The target was the Stellate protein CG33237 of Drosophila melanogaster.

Target sequence: MSSSQNNNSSWIDWFLGIKGNQFLCRVPTDYVQDTFNQMGLEYFSEILDVILKPVIDSSSGLLYGDEKKWYGMIHARYIRSERGLIAMHRKYMRGDFGSCPNISCDRQNTLPVGLSAVWGKSTVKIHCPRCKSNFHPKSDTQLDGAMFGPSFPDIFFSLLPNLTSPLDDPRT

Starting nanobody, numbered sequentially along the chain: ELQLVESGGGLVQAGGSLTVSCAASGDTISLYSVGWSRQAPGKERELVAEIGTSGRTKYADTVKGRFTISRDNAKNTLYLQMNSLKPEDTAMYYCAAINVERIELVDHWGQGTQVTVSG

A model of the two together, with the target as the first chain:
Amino acid sequence: MSSSQNNNSSWIDWFLGIKGNQFLCRVPTDYVQDTFNQMGLEYFSEILDVILKPVIDSSSGLLYGDEKKWYGMIHARYIRSERGLIAMHRKYMRGDFGSCPNISCDRQNTLPVGLSAVWGKSTVKIHCPRCKSNFHPKSDTQLDGAMFGPSFPDIFFSLLPNLTSPLDDPRT
Amino acid sequence: ELQLVESGGGLVQAGGSLTVSCAASGDTISLYSVGWSRQAPGKERELVAEIGTSGRTKYADTVKGRFTISRDNAKNTLYLQMNSLKPEDTAMYYCAAINVERIELVDHWGQGTQVTVSG
Repeated sequence: MSSSQNNNSSWIDWFLGIKGNQFLCRVPTDYVQDTFNQMGLEYFSEILDVILKPVIDSSSGLLYGDEKKWYGMIHARYIRSERGLIAMHRKYMRGDFGSCPNISCDRQNTLPVGLSAVWGKSTVKIHCPRCKSNFHPKSDTQLDGAMFGPSFPDIFFSLLPNLTSPLDDPRT
Repeated sequence: ELQLVESGGGLVQAGGSLTVSCAASGDTISLYSVGWSRQAPGKERELVAEIGTSGRTKYADTVKGRFTISRDNAKNTLYLQMNSLKPEDTAMYYCAAINVERIELVDHWGQGTQVTVSG
């Protein structure tokens, strides 16, 4: 008989596996469970049980419907943390967010940005650090821009020298 | 623009009580989710209590039944009443406020007030 561990993919694993969600990084379970990181997320403890549970126990129509929003909010907080900046740096160096469509930027790797921190205002854009412009991503993503927020590229690029891993040199 | 100043910390015997306060200025605290965190030397920070804009409260398991968070929107002040204090409650206590429309940032912290529980 199969162990339950063979069917233990979480809601987070499922959500990150959806086509179009590849701009997101995985927020670690210990970060999500830390009540300090939950501050201001008034009903998050109820959502926490859902997002950490295996998806196989649910009809898709029985979820609260707010899980995406709350994951997006804690994701926006996480990517500003030291661990989250490192995780996003690795994705950036691999080119996971696409490149600048401006020909004069010579395929400059871009970073996701939200035009607003408020949920429901706009979809995610890509920010080019060379021309300083924001563009629609070429990928089929429909992620809410609040999952990244407007301050993320400024924070990320201001700290970029401190984020360099010896194994992730952009020249290699 | 929101500024937070904690006060009311001090030395207290185990089993005693203490109230810490957080005075806010520069903005109206009612627009924020607000709370108290603490950090003991050599330990990770811990959220102790939170009160949302709706008035809903949340407490760490380690303080439930002993601590009470409240706020007075007219005085723009947050309170933490601490009863049945234990040496393990010894920490620097910080108040914090999050604008619920910018929940990705924890923008506002005080400088802290020391609570020391002896005995």

All structures and binding effects described here were computed rather than measured, and may be mistaken.

## Variant 1

In terms of predicted binding, Glu104→Ala/Val106→Ile left the binder on par with the starting design, which remained the incumbent. In the binder's CDR3, Glu104 had rested against target Ala76 and Arg80. Ala104 instead met target Ala117 and Gly149 and hydrogen-bonded to Arg80 through its backbone, suggesting that the acidic side chain was dispensable. Neither residue at position 106 made a lasting contact.

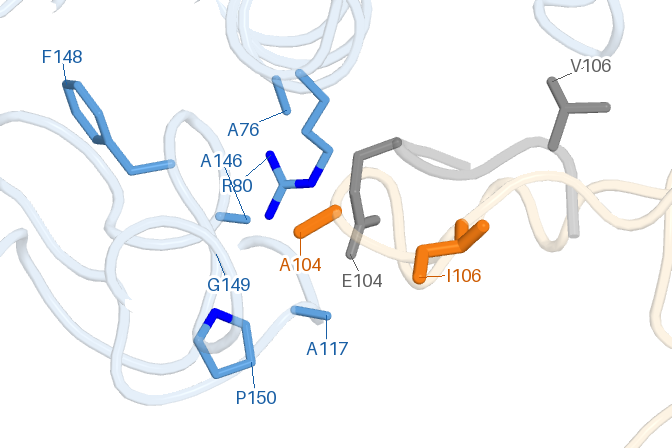
Glu104→Ala/Val106→Ile near target Ala76, Arg80, Ala117 and Gly149, with old side chains gray, new ones orange and target residues blue. Dashes in these pictures mark polar contacts in a single prediction; the discussion ignores those that don't recur across predictions.

## Variant 2

The Ile98→Val/Val106→Ile variant was predicted to bind more strongly than the incumbent, and both changes were carried forward. Val98, though shorter, preserved the CDR3 contact with target Met39, while Ile106 just reached target Arg77. Binder Arg45, in the framework, gained a salt bridge to target Asp34. A smaller residue may have fitted better beside Met39, but its effect was not isolated.

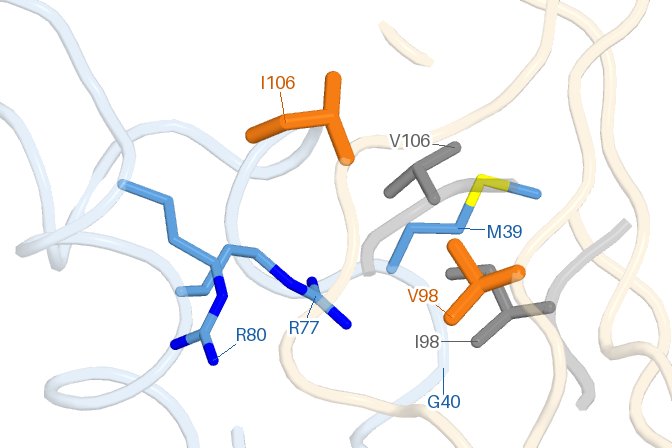
Ile98→Val/Val106→Ile with target Met39, Gly40, Arg77 and Arg80.

## Variant 3

The modelled interaction of the Lys58→His/Arg102→Leu/Ile103→Gln variant lost strength against the incumbent. Binder Ile103 had covered target Gly40, Leu41 and Met73; glutamine hydrogen-bonded to target Arg77 but packed only against Met73. Leu102 gained contact with target Ala117, and His58 lost a marginal one with target Ser45. A polar group on a largely nonpolar patch was one plausible cost.

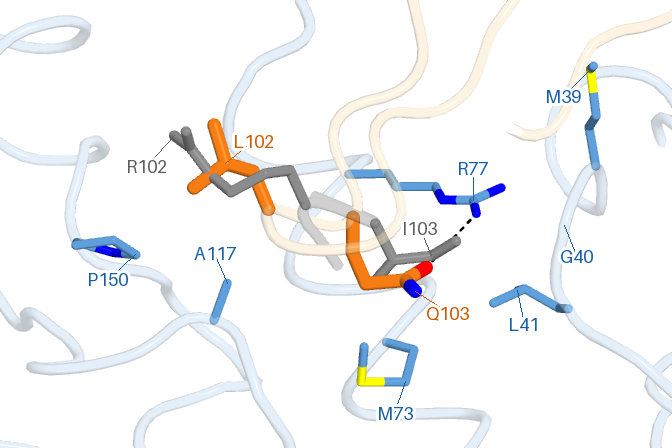
Arg102→Leu/Ile103→Gln with target Leu41, Met73, Arg77 and Ala117.

## Variant 4

For binding the target, Lys58→Tyr/Ile103→Asp/Glu104→Asp was expected to make the binder inferior to the incumbent. The binder shifted, and Asp103 left the patch around target Leu41 and Met73 for a salt bridge with target Arg80 and hydrogen bonding with Ser151. Asp104 only grazed Arg80, while Tyr58 met target Thr35. The new polar contacts apparently did not repay the lost packing.

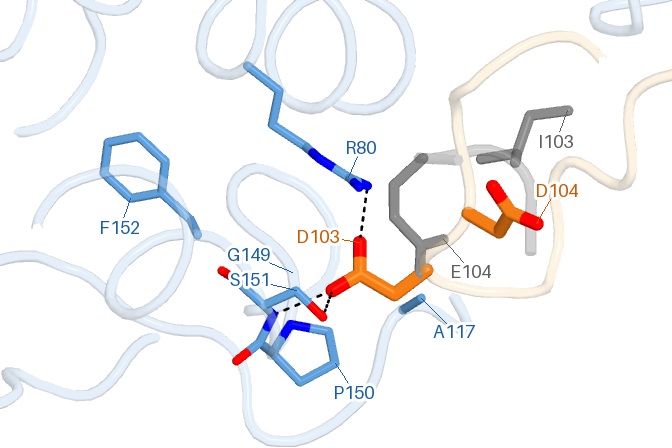
Ile103→Asp/Glu104→Asp near target Arg80 and Ser151, with the old binder superimposed on the new pose.

## Variant 5

The Ile103→Pro/Glu104→Pro variant seemed, as modelled, to bind about as strongly as the incumbent and was not retained. Pro103 stayed against target Leu41 and Met73, Pro104 lay against target Met73 and Ala76, and the backbone still hydrogen-bonded to target Arg77. The rigid, nonpolar rings thus appeared compatible with this part of the loop.

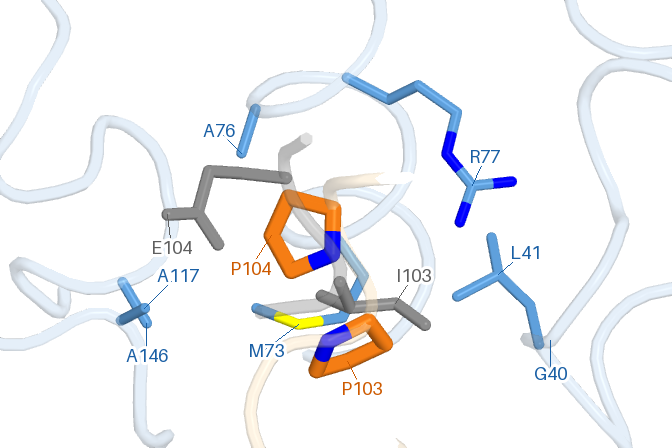
Ile103→Pro/Glu104→Pro with target Leu41, Met73, Ala76 and Arg77.

## Variant 6

The computed interaction of the Ile103→Leu/Glu104→Ala variant kept the strength of the incumbent, which stayed in place. Leu103 exchanged target Gly40 for Trp70 while holding Leu41, Met73 and the backbone bond to Arg77. Ala104 only skimmed the surface that glutamate had occupied, and binder Leu105 settled against target Arg80. One branched hydrophobic residue seemed able to replace another at position 103.

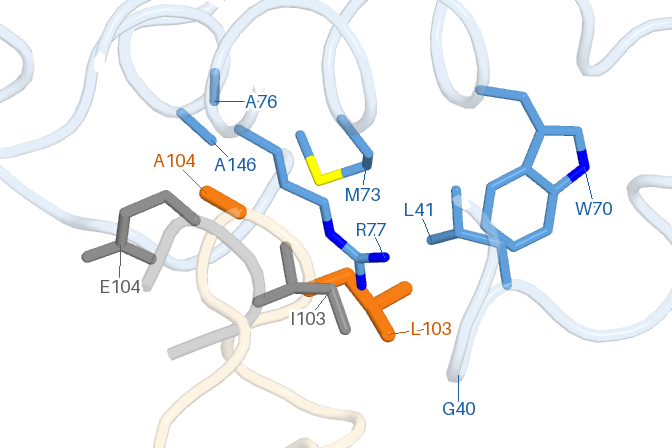
Ile103→Leu/Glu104→Ala with target Leu41, Trp70, Met73 and Arg77.

## Variant 7

In terms of predicted binding, Val34→Met/Arg56→Lys/Glu104→Ala made the binder inferior to the incumbent. In CDR2, Arg56 had engaged target Glu42 and Tyr43 and formed a salt bridge with Glu46, whereas lysine held none of these despite its similar charge. Binder Arg45 also lost its contacts with target Asp34, Phe36 and Asn37. Either loss could have mattered, while the binder's Met34 and Ala104 made only faint contact.

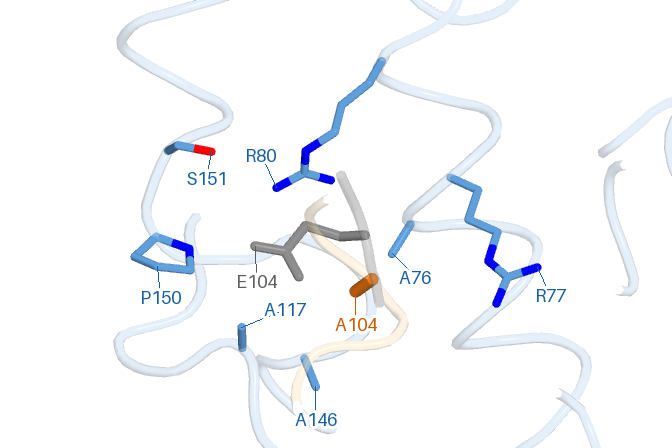
Glu104→Ala with target Ala76, Arg77, Arg80 and Ala117.

## Variant 8

The Ser33→Leu/Val98→Phe/Glu104→Thr variant was predicted to bind far less strongly than the incumbent. It could not be placed reliably on the target, so no new contacts were available to explain the result. Binder Ser33 and Val98 had both lain near target Met39, and enlarging them together may have crowded that site.

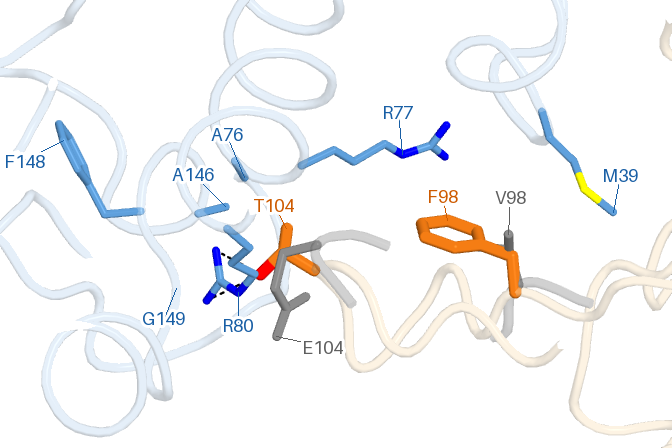
Val98→Phe/Glu104→Thr with target Met39, Ala76 and Arg80.

## Variant 9

The modelled interaction of the Arg56→Tyr/Ile103→Ser/Glu104→Tyr variant roughly matched the incumbent in strength, and the changes were not kept. The binder moved, leaving Ser103 barely in reach of target Ala117 and Tyr56 against target Glu42 alone. Tyr104, however, packed against target Met73, Trp119 and Ala146 and took over the backbone bond to Arg77. Its ring may have compensated for the missing isoleucine.

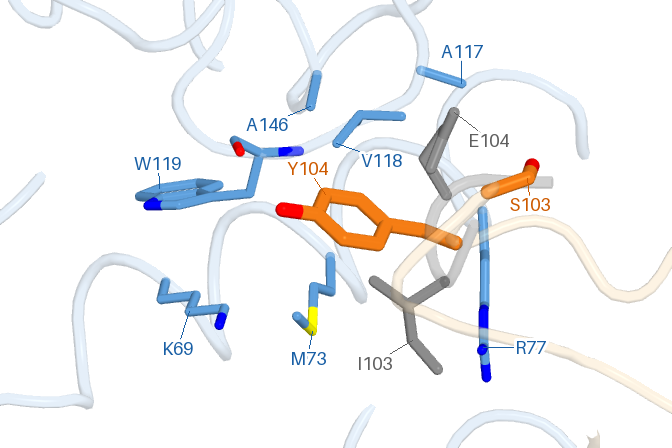
Ile103→Ser/Glu104→Tyr near target Met73, Arg77 and Trp119, with the old binder superimposed on the new pose.

## Variant 10

For binding the target, Arg102→Glu/Ile103→Pro/Glu104→Ala was expected to leave the binder on par with the incumbent, which was retained. Pro103 lost the isoleucine's packing but preserved the backbone bond to target Arg77. Ala104 lay against target Ala76 and Arg80, and position 102 remained peripheral despite its reversed charge. New packing of binder Ile106 against target Met39 may have offset the loss.

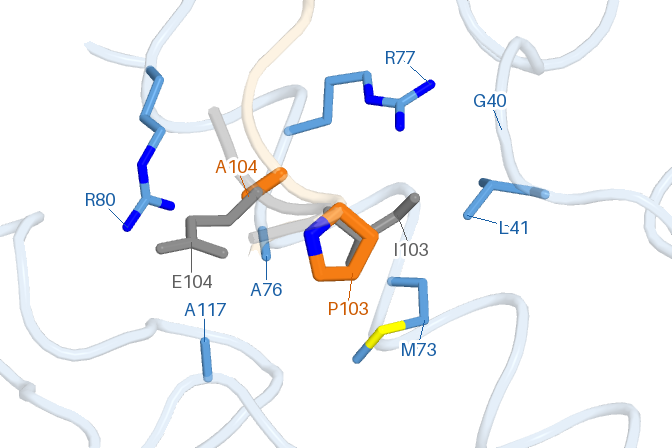
Ile103→Pro/Glu104→Ala with target Met73, Ala76, Arg77 and Arg80.

## Variant 11

The Val98→Ile/Ile103→Pro/Glu104→Phe variant seemed, as modelled, to bind less strongly than the incumbent. Ile98 still met target Met39, Pro103 kept target Leu41 but not Met73, and Phe104 spread across target Ala76, Arg77, Arg80 and Ala117. These contacts did not clearly explain the decline. Together with variant 2, it hinted that valine suited position 98, although the phenylalanine could also have been responsible.

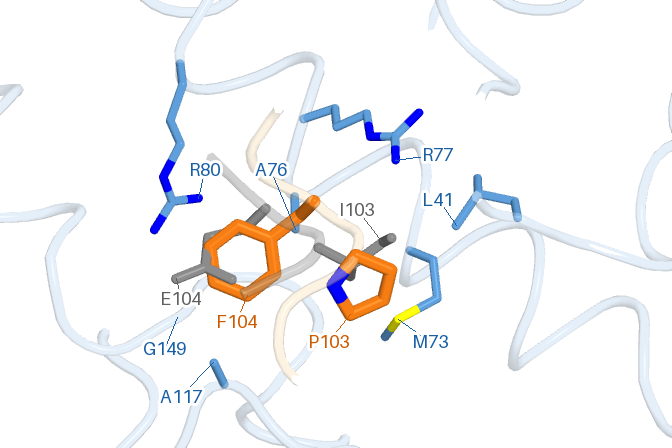
Ile103→Pro/Glu104→Phe with target Leu41, Ala76, Arg77 and Arg80.

## Variant 12

The computed interaction of the Ile103→Leu/Glu104→Ala/Leu105→Tyr variant gained strength over the incumbent, and all three changes were carried forward. Binder Leu105 had only brushed target Arg80 and Ser151, whereas Tyr105 packed against Arg80 and Ala117. Leu103 again reached target Trp70, and the Ala104 backbone hydrogen-bonded to target Arg80. Because variant 6 had carried the other two changes without benefit, the gain in this setting could be assigned to tyrosine, whose flat ring probably offered the arginine a better packing surface.

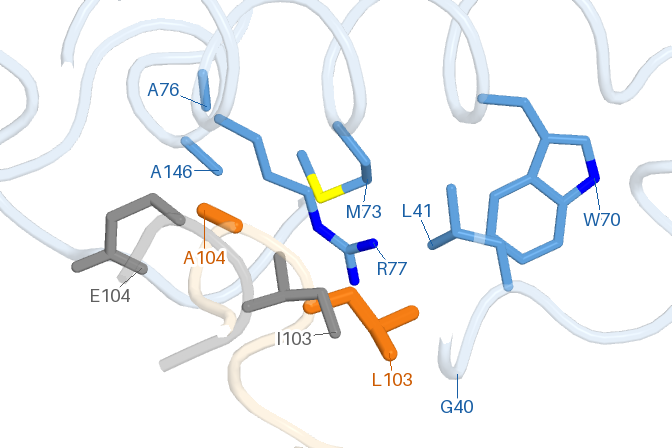
Ile103→Leu/Glu104→Ala with target Leu41, Trp70, Met73 and Ala76.

## Variant 13

In terms of predicted binding, Val34→Met/Asn99→His/Arg102→Glu made the binder slightly superior to the incumbent, which it replaced. Met34 stayed at the fringe of target Met39, Glu102 stayed at that of target Ala117 and Val118, and His99 made no stable contact. Any benefit was therefore probably indirect. Binder Asp107 gained a salt bridge to target Arg80, and binder Arg56 moved its salt bridge from target Glu42 to Glu46.

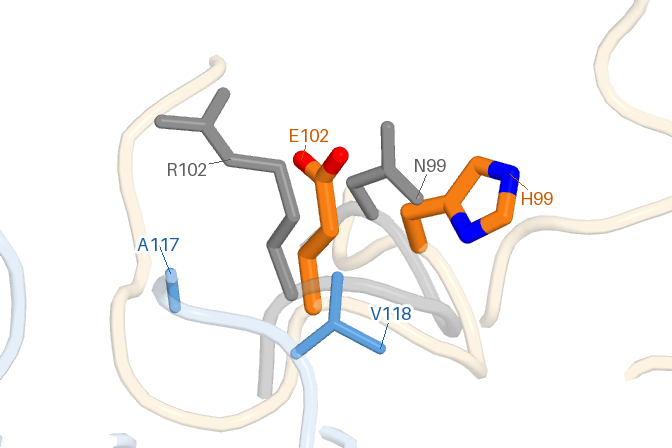
Asn99→His/Arg102→Glu with target Ala117 and Val118.

## Variant 14

The Glu50→Tyr/Arg56→Ser/Glu101→Phe variant was predicted to bind about as strongly as the incumbent and was set aside. Ser56 gave up the arginine's contacts with target Tyr43 and Glu46. Tyr50, also in CDR2, covered target Met39 and Gly40 and hydrogen-bonded to Glu42 instead of the Gly40 backbone, perhaps making up the difference. Phe101 remained at the edge of the interface.

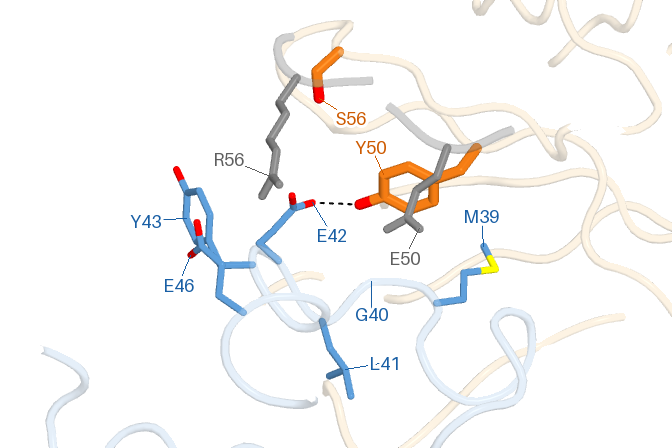
Glu50→Tyr/Arg56→Ser with target Met39, Glu42, Tyr43 and Glu46.

## Variant 15

The modelled interaction of the Arg56→Lys/Val100→Ala/Glu102→Asp variant kept the strength of the incumbent without displacing it. Lys56 lacked the salt bridge to target Glu46 but hydrogen-bonded to Tyr43. Asp102 met target Ala117, and position 100 still had no steady partner. Lysine at position 56 was thus tolerated here, which cautioned against blaming it alone for variant 7.

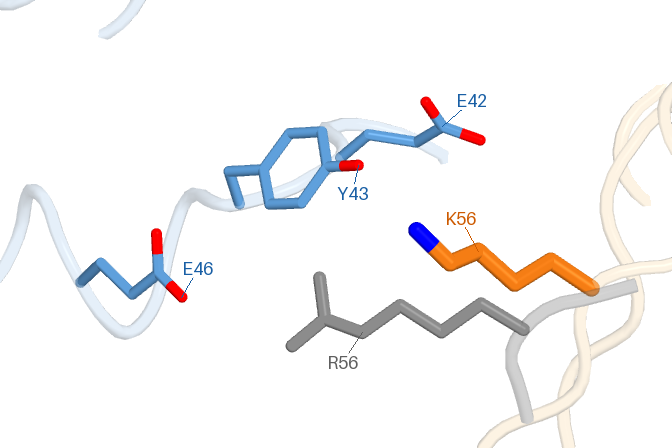
Arg56→Lys with target Glu42, Tyr43 and Glu46.

## Variant 16

For binding the target, Thr28→Ser/Ser54→Gly was expected to leave the binder level with the incumbent, and neither change was kept. Position 28, in CDR1, lay outside the interface before and after, while Gly54 removed only a glancing contact with target Glu42. Neither side chain appeared to contribute much.

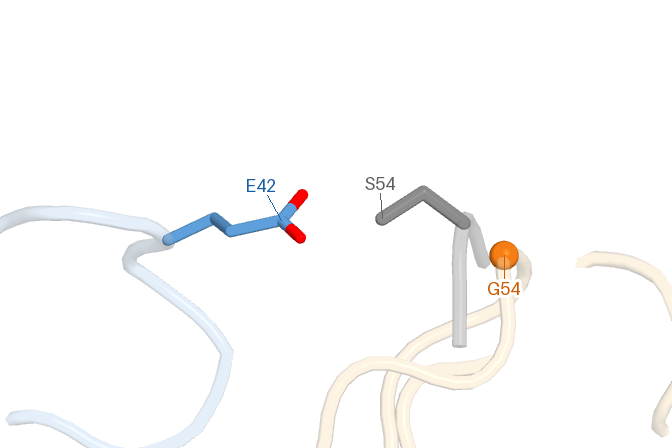
Ser54→Gly with target Glu42.

## Variant 17

The Ala104→Phe/Tyr105→Leu/Ile106→Pro variant seemed, as modelled, to bind far less strongly than the incumbent. Binder Tyr105 had lain against target Arg80, Ala117 and Pro150 and hydrogen-bonded to Ser151. Phe104 left target Met73 to occupy part of that site, Leu105 turned to target Asn37 and Arg77, and Pro106 lost the isoleucine's hold on target Met39 and Arg77. Some framework packing against target Thr35 and Phe36 also disappeared. The loop had apparently rearranged, though no single change could be blamed.

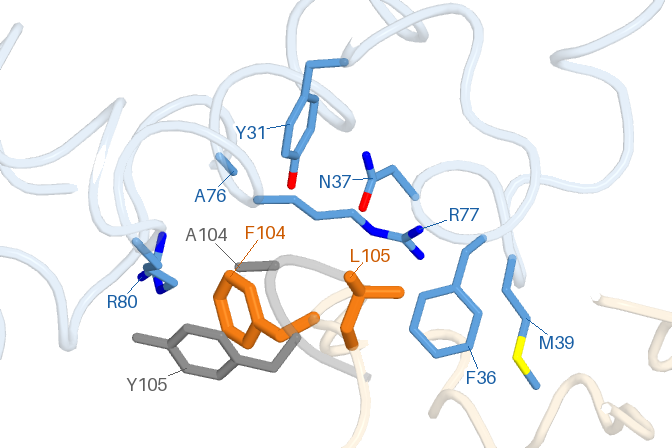
Ala104→Phe/Tyr105→Leu near target Asn37, Arg77 and Arg80, with the old binder superimposed on the new pose.

## Variant 18

The computed interaction of the Thr28→Ser/Val100→Ala variant was about as strong as that of the incumbent, which was retained. Neither position made steady contact before or after, which probably explained why smaller residues were tolerated. Elsewhere, binder Leu47 lost its packing against target Met39, and binder Arg56 its salt bridge to target Glu46, without evident cost.

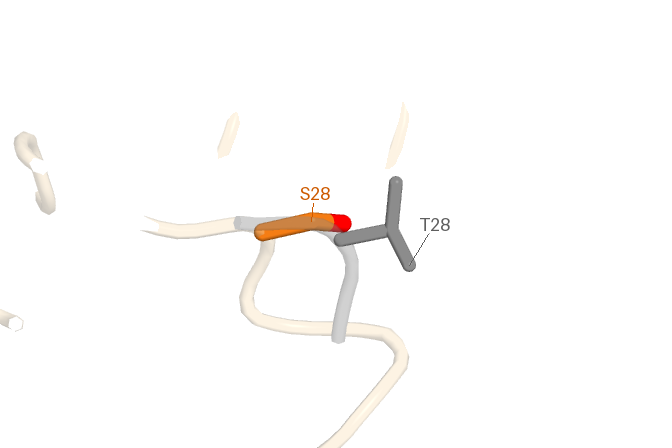
Thr28→Ser, with no target residue close enough to be drawn.

## The resulting design

The best design was variant 13, which was predicted to bind far better than the start, with moderate confidence in its modelled interface. It carried Val34→Met/Ile98→Val/Asn99→His/Arg102→Glu/Ile103→Leu/Glu104→Ala/Leu105→Tyr/Val106→Ile.

Final sequence: ELQLVESGGGLVQAGGSLTVSCAASGDTISLYSMGWSRQAPGKERELVAEIGTSGRTKYADTVKGRFTISRDNAKNTLYLQMNSLKPEDTAMYYCAAVHVEELAYIDHWGQGTQVTVSG

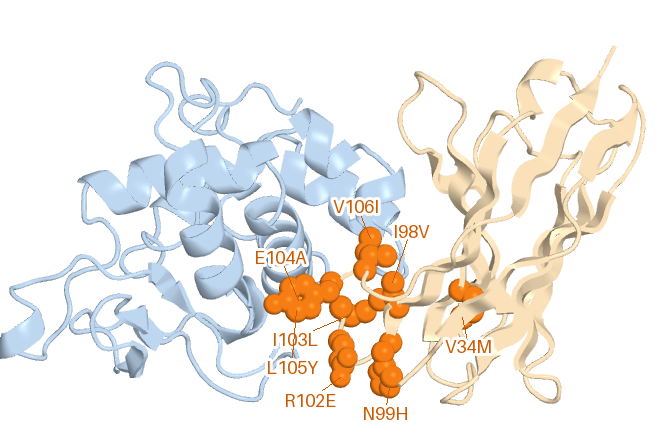
The final complex, with the target pale blue, the binder pale orange and side chains that differ from the start as orange spheres.

The predictions favored a binder that covered the target's nonpolar residues closely. Framework Ser37, Arg45, Leu47 and Trp109 surrounded target Phe36, while binder Leu47, Glu50, Ala96, Val98 and Ile106 enclosed target Met39. The framework was never varied, so its role rested on contacts alone. In CDR3, the favored combination was a compact valine at 98, a nonpolar residue at 103 facing target Leu41, Trp70 and Met73 with its backbone bonded to Arg77, and an aliphatic residue at 106. The best-supported single choice was tyrosine at 105 against target Arg80 and Ala117, with binder Asp107 supplying a nearby salt bridge.

Binder positions 28, 54, 56, 100 to 102 and 104 accepted substitutions in at least some settings. The predictions argued against adding bulk at 33 and 98 together, against replacing Tyr105 and Ile106 while enlarging 104, and against polar residues at 103 unless a neighbor took over the packing. Each of these cautions came from combined changes and applied most securely to those combinations.